Client: A helix lysine stands out on my target, Cas2 from Thermoprotei, because my nanobody's aspartates converge on it.

Target: MYLVIYDISDDPLRTKVAAFLKSKGLTRIQYSAFVGKLTSSQLRDVVAGVKLLTRGRDSERLNVQVFPITESQYEQRTVIGKTYGEEDVVVT

Starting nanobody: QVQLVESGGGLVQAGGSLRLSCAASGRTFMVQLVGWFRQAPGKERESVAVITVRRGKTHYADSVKGRFTISRDNSKNTVYLQMNSLKPEDTAVYYCAAALDYTLTAGDPNTYWGQGTQVTVSS

The two are predicted to dock like this:
Amino acid sequence: MYLVIYDISDDPLRTKVAAFLKSKGLTRIQYSAFVGKLTSSQLRDVVAGVKLLTRGRDSERLNVQVFPITESQYEQRTVIGKTYGEEDVVVT
Amino acid sequence: QVQLVESGGGLVQAGGSLRLSCAASGRTFMVQLVGWFRQAPGKERESVAVITVRRGKTHYADSVKGRFTISRDNSKNTVYLQMNSLKPEDTAVYYCAAALDYTLTAGDPNTYWGQGTQVTVSS
């Protein structure tokens, strides 16, 4: 599985990146962090899509990092405090 | 990534009780939110009850408050809906849904659905 974290200062671009990552089946775990299982082709699509969304940006703060992680490592993580969205459940 | 199987549906007299079960398999460690929905013929699907996995917070539709209880087995990937004081208006197909985040919405890539189980409440 993969961890995607980012630091993007431009609010509209940050929103677009988050929406894109969710549309690829990744799960938001913090304001600027997503996790999920991706095949090799899905990973290439994620990286390519983020590159396209961020192309031509000379933003002072624009960084996206993608880390391979194991499911065991994620499952064994320590969680301190409330998780993203836990208090704002959406049911429709 | 997650498969859900509902069970426990059937025919029951008004005033009776049923207990629905939702067994999850697959990547269940990713599941953060589980809910029960229902759809009567010719009506839109509506939420019934939801429970968060981490803290066990519950939320109910007004129409079922005090009669229905959602719960989760601490040792299993199973969520229950205890339905008491059943009414003919509760007649519907009941669906289990699980989300990998805190959004339970049809068409959402993080939401998974079961096949549904029929509940029929006769007068």

Consultant: That is the target's K22, salt-bridged to binder D101 and D108. The nanobody's CDR3 also runs along the target's tail, V89 to T92. Numbering is sequential along each chain, not by an antibody scheme. All structures here are computed, so every effect on binding is a prediction, not a measurement.

Client: Take L33→F/A106→V. In CDR1, L33 rests on target V89; in CDR3, A106 grazes target T92.

Consultant: It ranks far worse than the start, with no reliable binding pose. Both swaps add bulk beside the tail, so crowding is plausible.

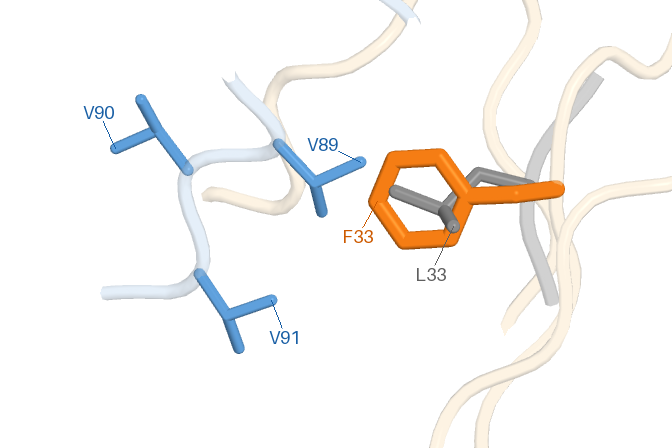
L33→F beside target V89, V90 and V91, with the old side chain gray, the new orange and target residues blue. Only one of the repeated predictions is pictured each time, with dashes for its possible hydrogen bonds; a bond that most other predictions lack is treated as absent in the text.

Client: And R54→P/L104→A? CDR2's R54 contacts target V79 and T83, hydrogen-bonds to G81's backbone and salt-bridges E86. CDR3's L104 touches target V91 and pairs backbones with V90 and T92.

Consultant: This is predicted to impair binding severely, and the placement becomes uncertain. Proline may distort CDR2, while alanine offers the tail little cover.

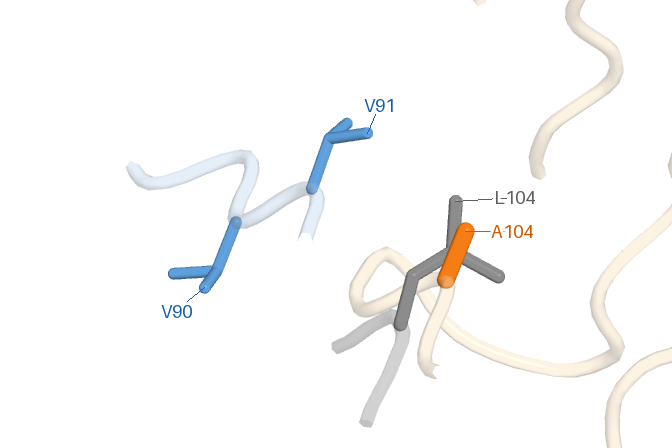
L104→A near target V90 and V91.

Client: What about F29→G/D108→T? CDR1's F29 lies against target E71, Y74 and E75, and D108 pairs with target K22.

Consultant: The candidate ranks much worse, without a dependable pose. An aromatic ring and a complementary charge disappear together, and either could matter.

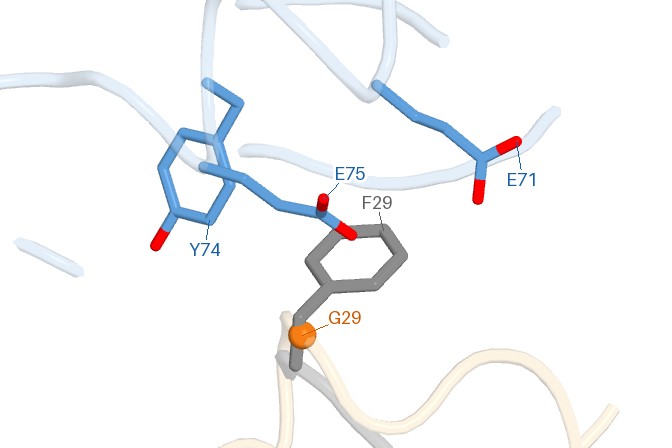
F29→G with target E71, Y74 and E75.

Client: R55→Y/N110→G? CDR2's R55 salt-bridges target E86; CDR3's N110 hydrogen-bonds to target T27 and L26's backbone.

Consultant: Predicted binding is heavily impaired, and no convincing complex emerges. Tyrosine lacks the charge and glycine the amide, so both polar attachments probably suffer.

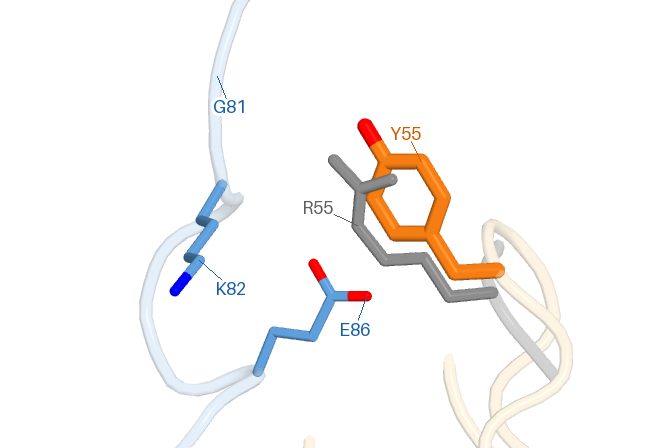
R55→Y near target G81, K82 and E86.

Client: L33→I/L104→R changes the leucines on target V89 and V91.

Consultant: It ranks far worse, with no trustworthy pose. Arginine puts a charge against a greasy valine, though isoleucine's different branching may also contribute.

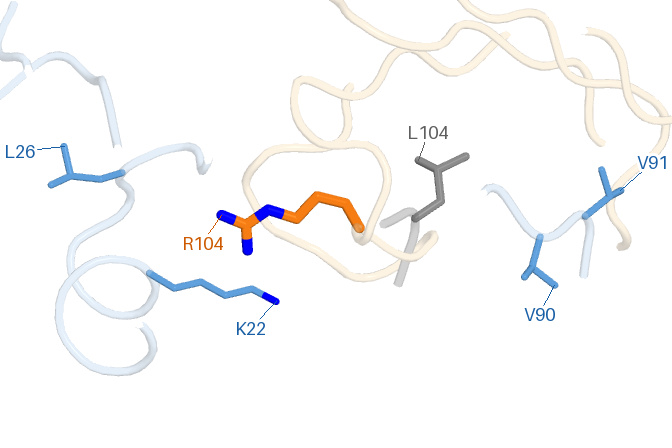
L104→R with target K22, L26, V90 and V91.

Client: How about R54→M/L104→A, at the residues touching target E86 and V91?

Consultant: Again the ranking is much worse and the pose unresolved. Avoiding proline does not rescue the pair, which casts suspicion on the shared alanine without isolating it.

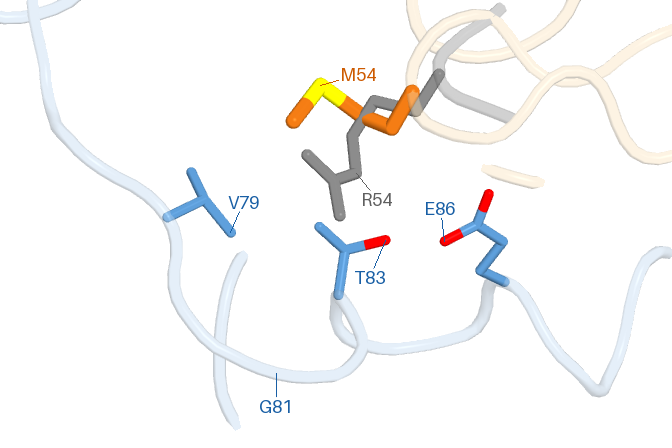
R54→M amid target V79, G81, T83 and E86.

Client: Consider V50→W/R54→T. CDR2's V50 touches target V91, and R54 reaches target V79, G81, T83 and E86.

Consultant: This is predicted to improve binding and becomes the incumbent. W50 spans target V89 and V91, while T54 makes no lasting contact. The broad ring probably covers the valines well enough to make R54's contacts dispensable.

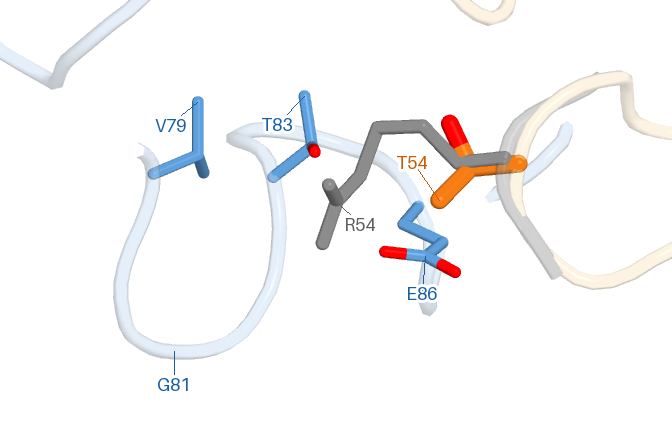
R54→T amid target V79, G81, T83 and E86.

Client: On that background, R27→N/N110→D? CDR1's R27 salt-bridges target E71 but lies against the like-charged K37. N110 bonds to target L26 and T27.

Consultant: It ranks far below the incumbent and has no credible pose. Aspartate cannot donate hydrogen bonds as asparagine does, a possible cause alongside the lost salt bridge.

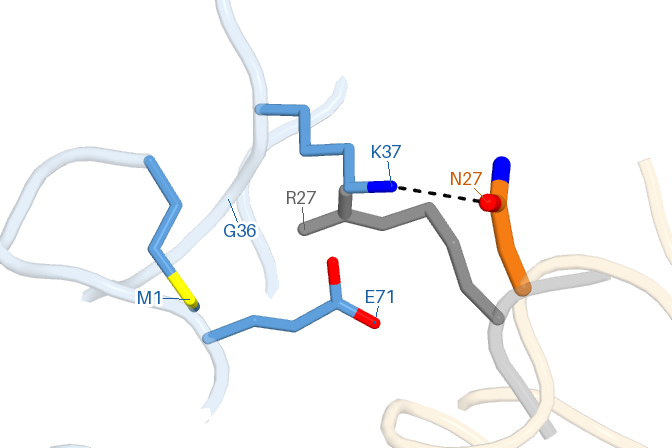
R27→N near target M1, G36, K37 and E71.

Client: R55→S/L104→I? R55 pairs with target E86, and L104 lies along target V90 to T92.

Consultant: That ranks worse. Binder S55 and T52 hydrogen-bond to target E86, and I104 retains leucine's contacts. Binder T105 now leans on target T92 instead of hydrogen-bonding. The neutral bonds may not repay the lost salt bridge.

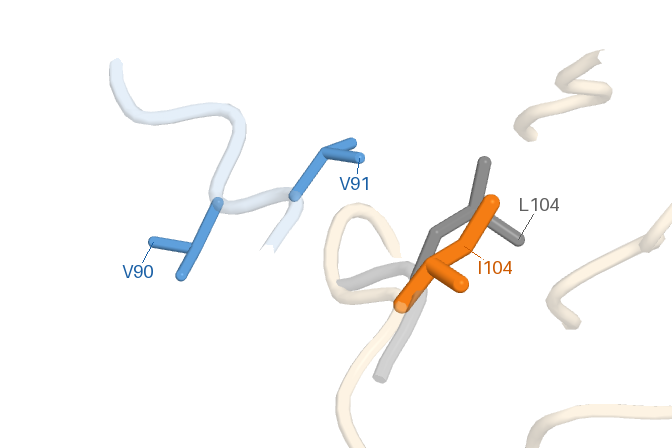
L104→I beside target V90 and V91.

Client: What of L33→D/R55→Y, replacing the partners of target V89 and E86?

Consultant: Binding is predicted to be greatly impaired, with no settled pose. A carboxylate likely suits the valine poorly, and target E86 loses its countercharge.

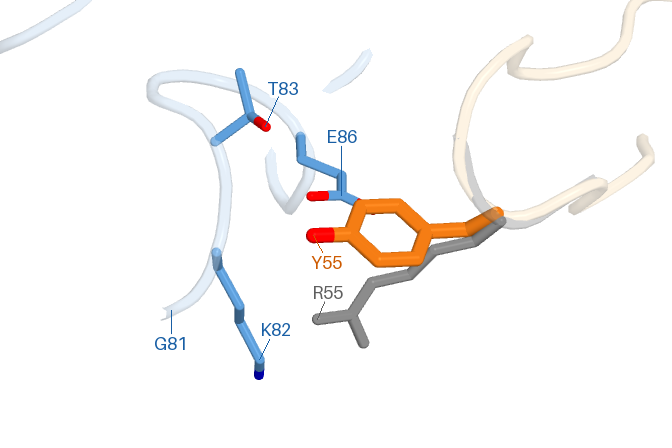
R55→Y laid onto the earlier design's pose, near target G81, K82, T83 and E86.

Client: R27→L/L104→I? R27 sits between target K37 and E71; L104 touches target V91 and the neighboring backbone.

Consultant: It ranks better and takes over as incumbent, keeping W50 and T54. L27 rests against target K37, giving up the E71 salt bridge. I104 keeps its backbone bonds but leaves V91. Binder M30 loses target Y74, and T105 trades its T92 hydrogen bond for packing. Relieved repulsion from K37 may explain the gain, though neither swap is isolated.

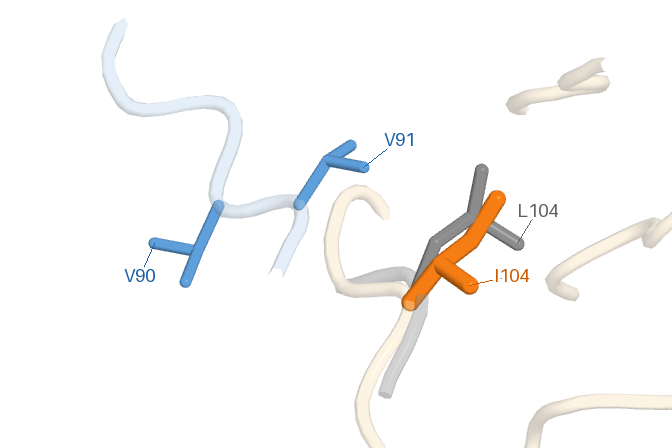
L104→I with target V90 and V91.

Client: Then I104→T/P109→Y? I104 pairs backbones with target V90 and T92, and CDR3's P109 sits against target K22.

Consultant: The ranking is far worse, and the pose is unreliable. Threonine is less hydrophobic, and replacing proline may loosen the loop facing K22.

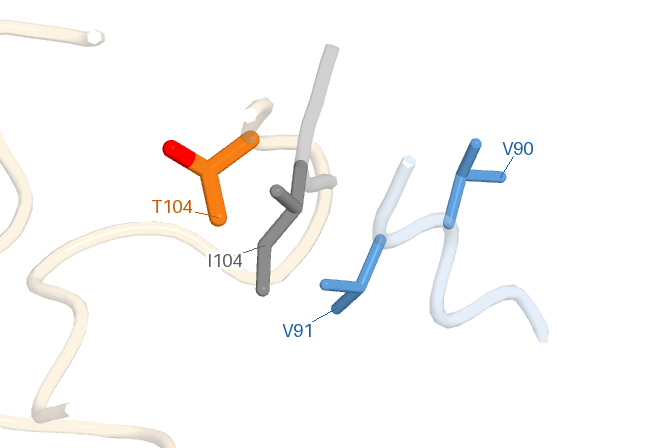
I104→T beside target V90 and V91.

Client: L27→H/I104→L? L27 touches target K37, and I104 holds the tail's backbone.

Consultant: This is predicted to impair binding. Yet H27 keeps target K37 and hydrogen-bonds to E71, L104 regains V91, and binder T105 bonds to T92 again. These added contacts do not explain the decline.

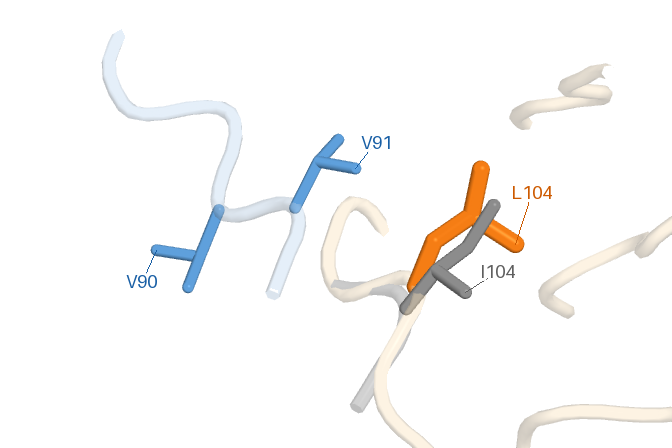
I104→L near target V90 and V91.

Client: And T52→I/Y102→L? CDR2's T52 just brushes target V89. CDR3's Y102 lies across target T83 to E86 and V89, and pairs backbones with V90.

Consultant: It ranks much worse, lacking a secure pose. Leucine probably cannot cover that loop as a flat ring does, and I52 might crowd it.

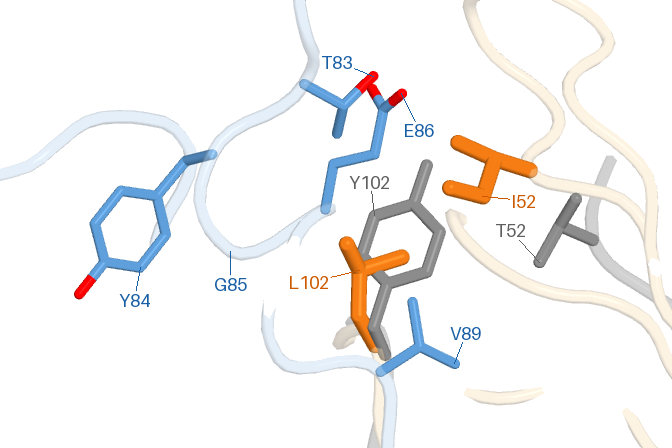
Y102→L/T52→I with target T83, Y84, G85, E86 and V89.

Client: M30→L/I104→L? CDR1's M30 touches target M1, while I104 bonds to target V90 and T92.

Consultant: Predicted binding is sharply impaired. L30 contacts target Y74 instead of M1, L104 regains V91, and binder N110 stops packing against target T27. The drop exceeds that of the previous candidate with L104, hinting that methionine's flexible reach matters.

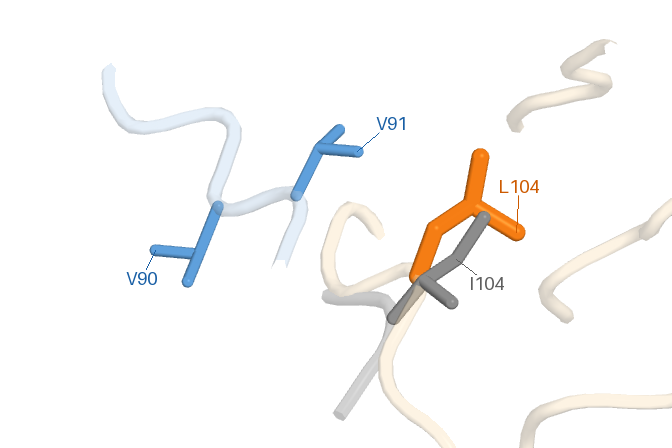
I104→L alongside target V90 and V91.

Client: What about W50→F/T105→N? W50 covers target V89 and V91; CDR3's T105 leans on target T92.

Consultant: That ranks worse. F50 still touches both valines and N105 hydrogen-bonds to T92, but binder Y102 loses target Y84. The smaller ring may fill the space less completely.

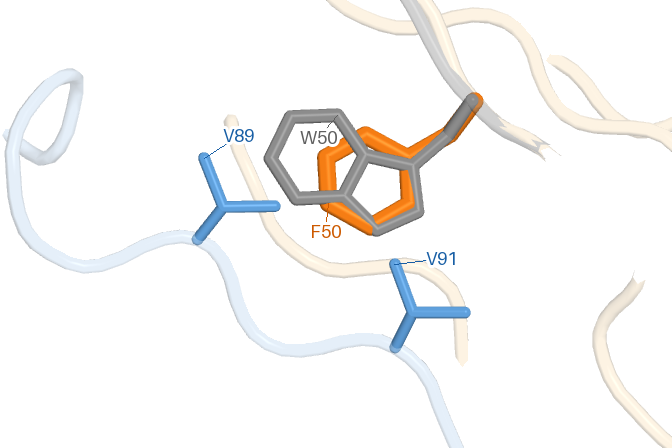
W50→F against target V89 and V91.

Client: L33→V/Y102→F? L33 meets target V89, and Y102 spans the target loop from T83.

Consultant: The pair is predicted to impair binding. V33 scarcely reaches target V89, and F102 loses Y84 while retaining the rest. Trimming both side chains probably loosens the fit.

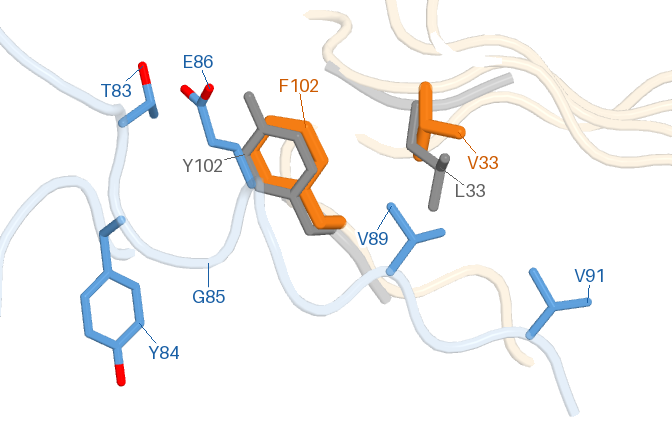
Y102→F/L33→V with target T83 to E86, V89 and V91.

Client: W50→A/G107→N? W50 lies over target V89 and V91, and CDR3's G107 has no stable target contact.

Consultant: It ranks far worse. A50 only grazes V91, and N107 gains no partner. Binder H59 picks up target V89, but T105 and P109 lose their packing on target T92 and K22. Uncovering the valines is a likely cost, though glycine may also help CDR3 turn.

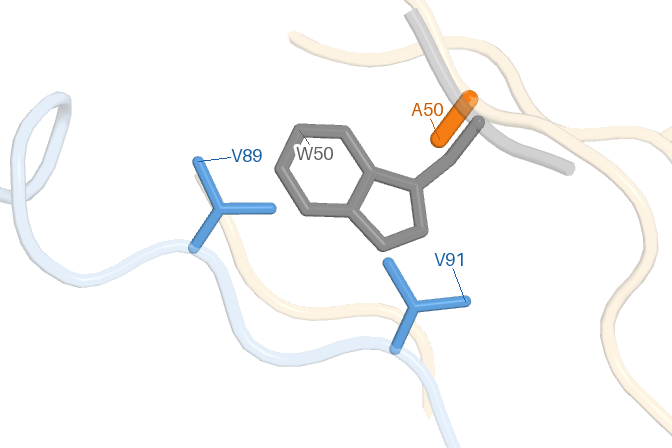
W50→A near target V89 and V91.

Client: And M30→S/Y102→M, where M30 touches target M1 and Y102 covers the loop before the tail?

Consultant: This is predicted to impair binding severely, leaving no believable pose. Serine is short and polar, and methionine lacks a ring, so both patches probably lose packing.

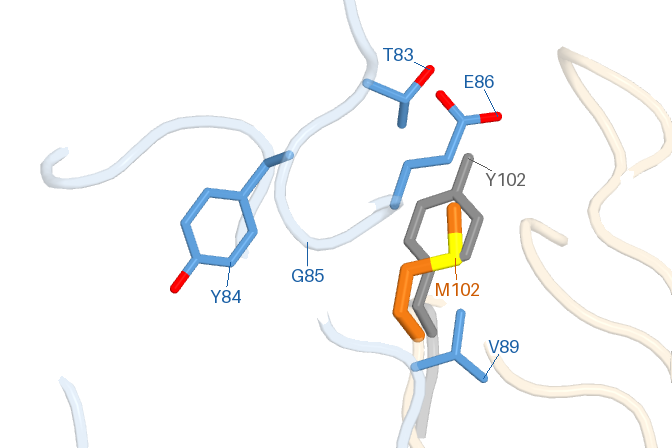
Y102→M with target T83, Y84, G85, E86 and V89.

Client: Which design is best overall?

Consultant: The incumbent carrying R27→L/V50→W/R54→T/L104→I. It ranks far better than the start, with a confidently predicted interface.

Its sequence: QVQLVESGGGLVQAGGSLRLSCAASGLTFMVQLVGWFRQAPGKERESVAWITVTRGKTHYADSVKGRFTISRDNSKNTVYLQMNSLKPEDTAVYYCAAALDYTITAGDPNTYWGQGTQVTVSS

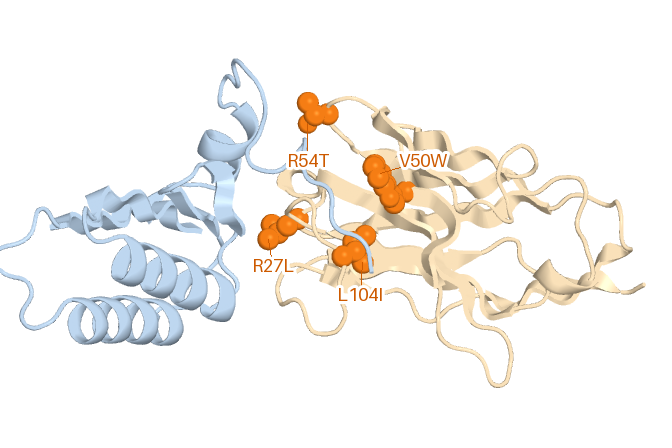
The whole final complex, with the target pale blue, the binder pale orange and side chains differing from the start as orange spheres.

Client: So what does this target want from a binder?

Consultant: The predictions favor hydrophobic cover for target V89 and V91, from binder W50, L33 and framework F37. Binder Y102 and I104 pair backbones with the tail, with tyrosine's ring across target T83 to E86. Position 104 accepts isoleucine or leucine.

Around that core, they favor keeping binder R55 opposite target E86, D101 and D108 opposite K22, and N110's amide at L26 and T27. In CDR1, they favor F29 against the target helix bearing Y74, M30 at target M1, and neutral L27 beside target K37.

They disfavor charges against the valines, small side chains at binder 50 or 104, and losing the ring at 102. Since every swap comes paired with another, these preferences for individual positions remain inferences.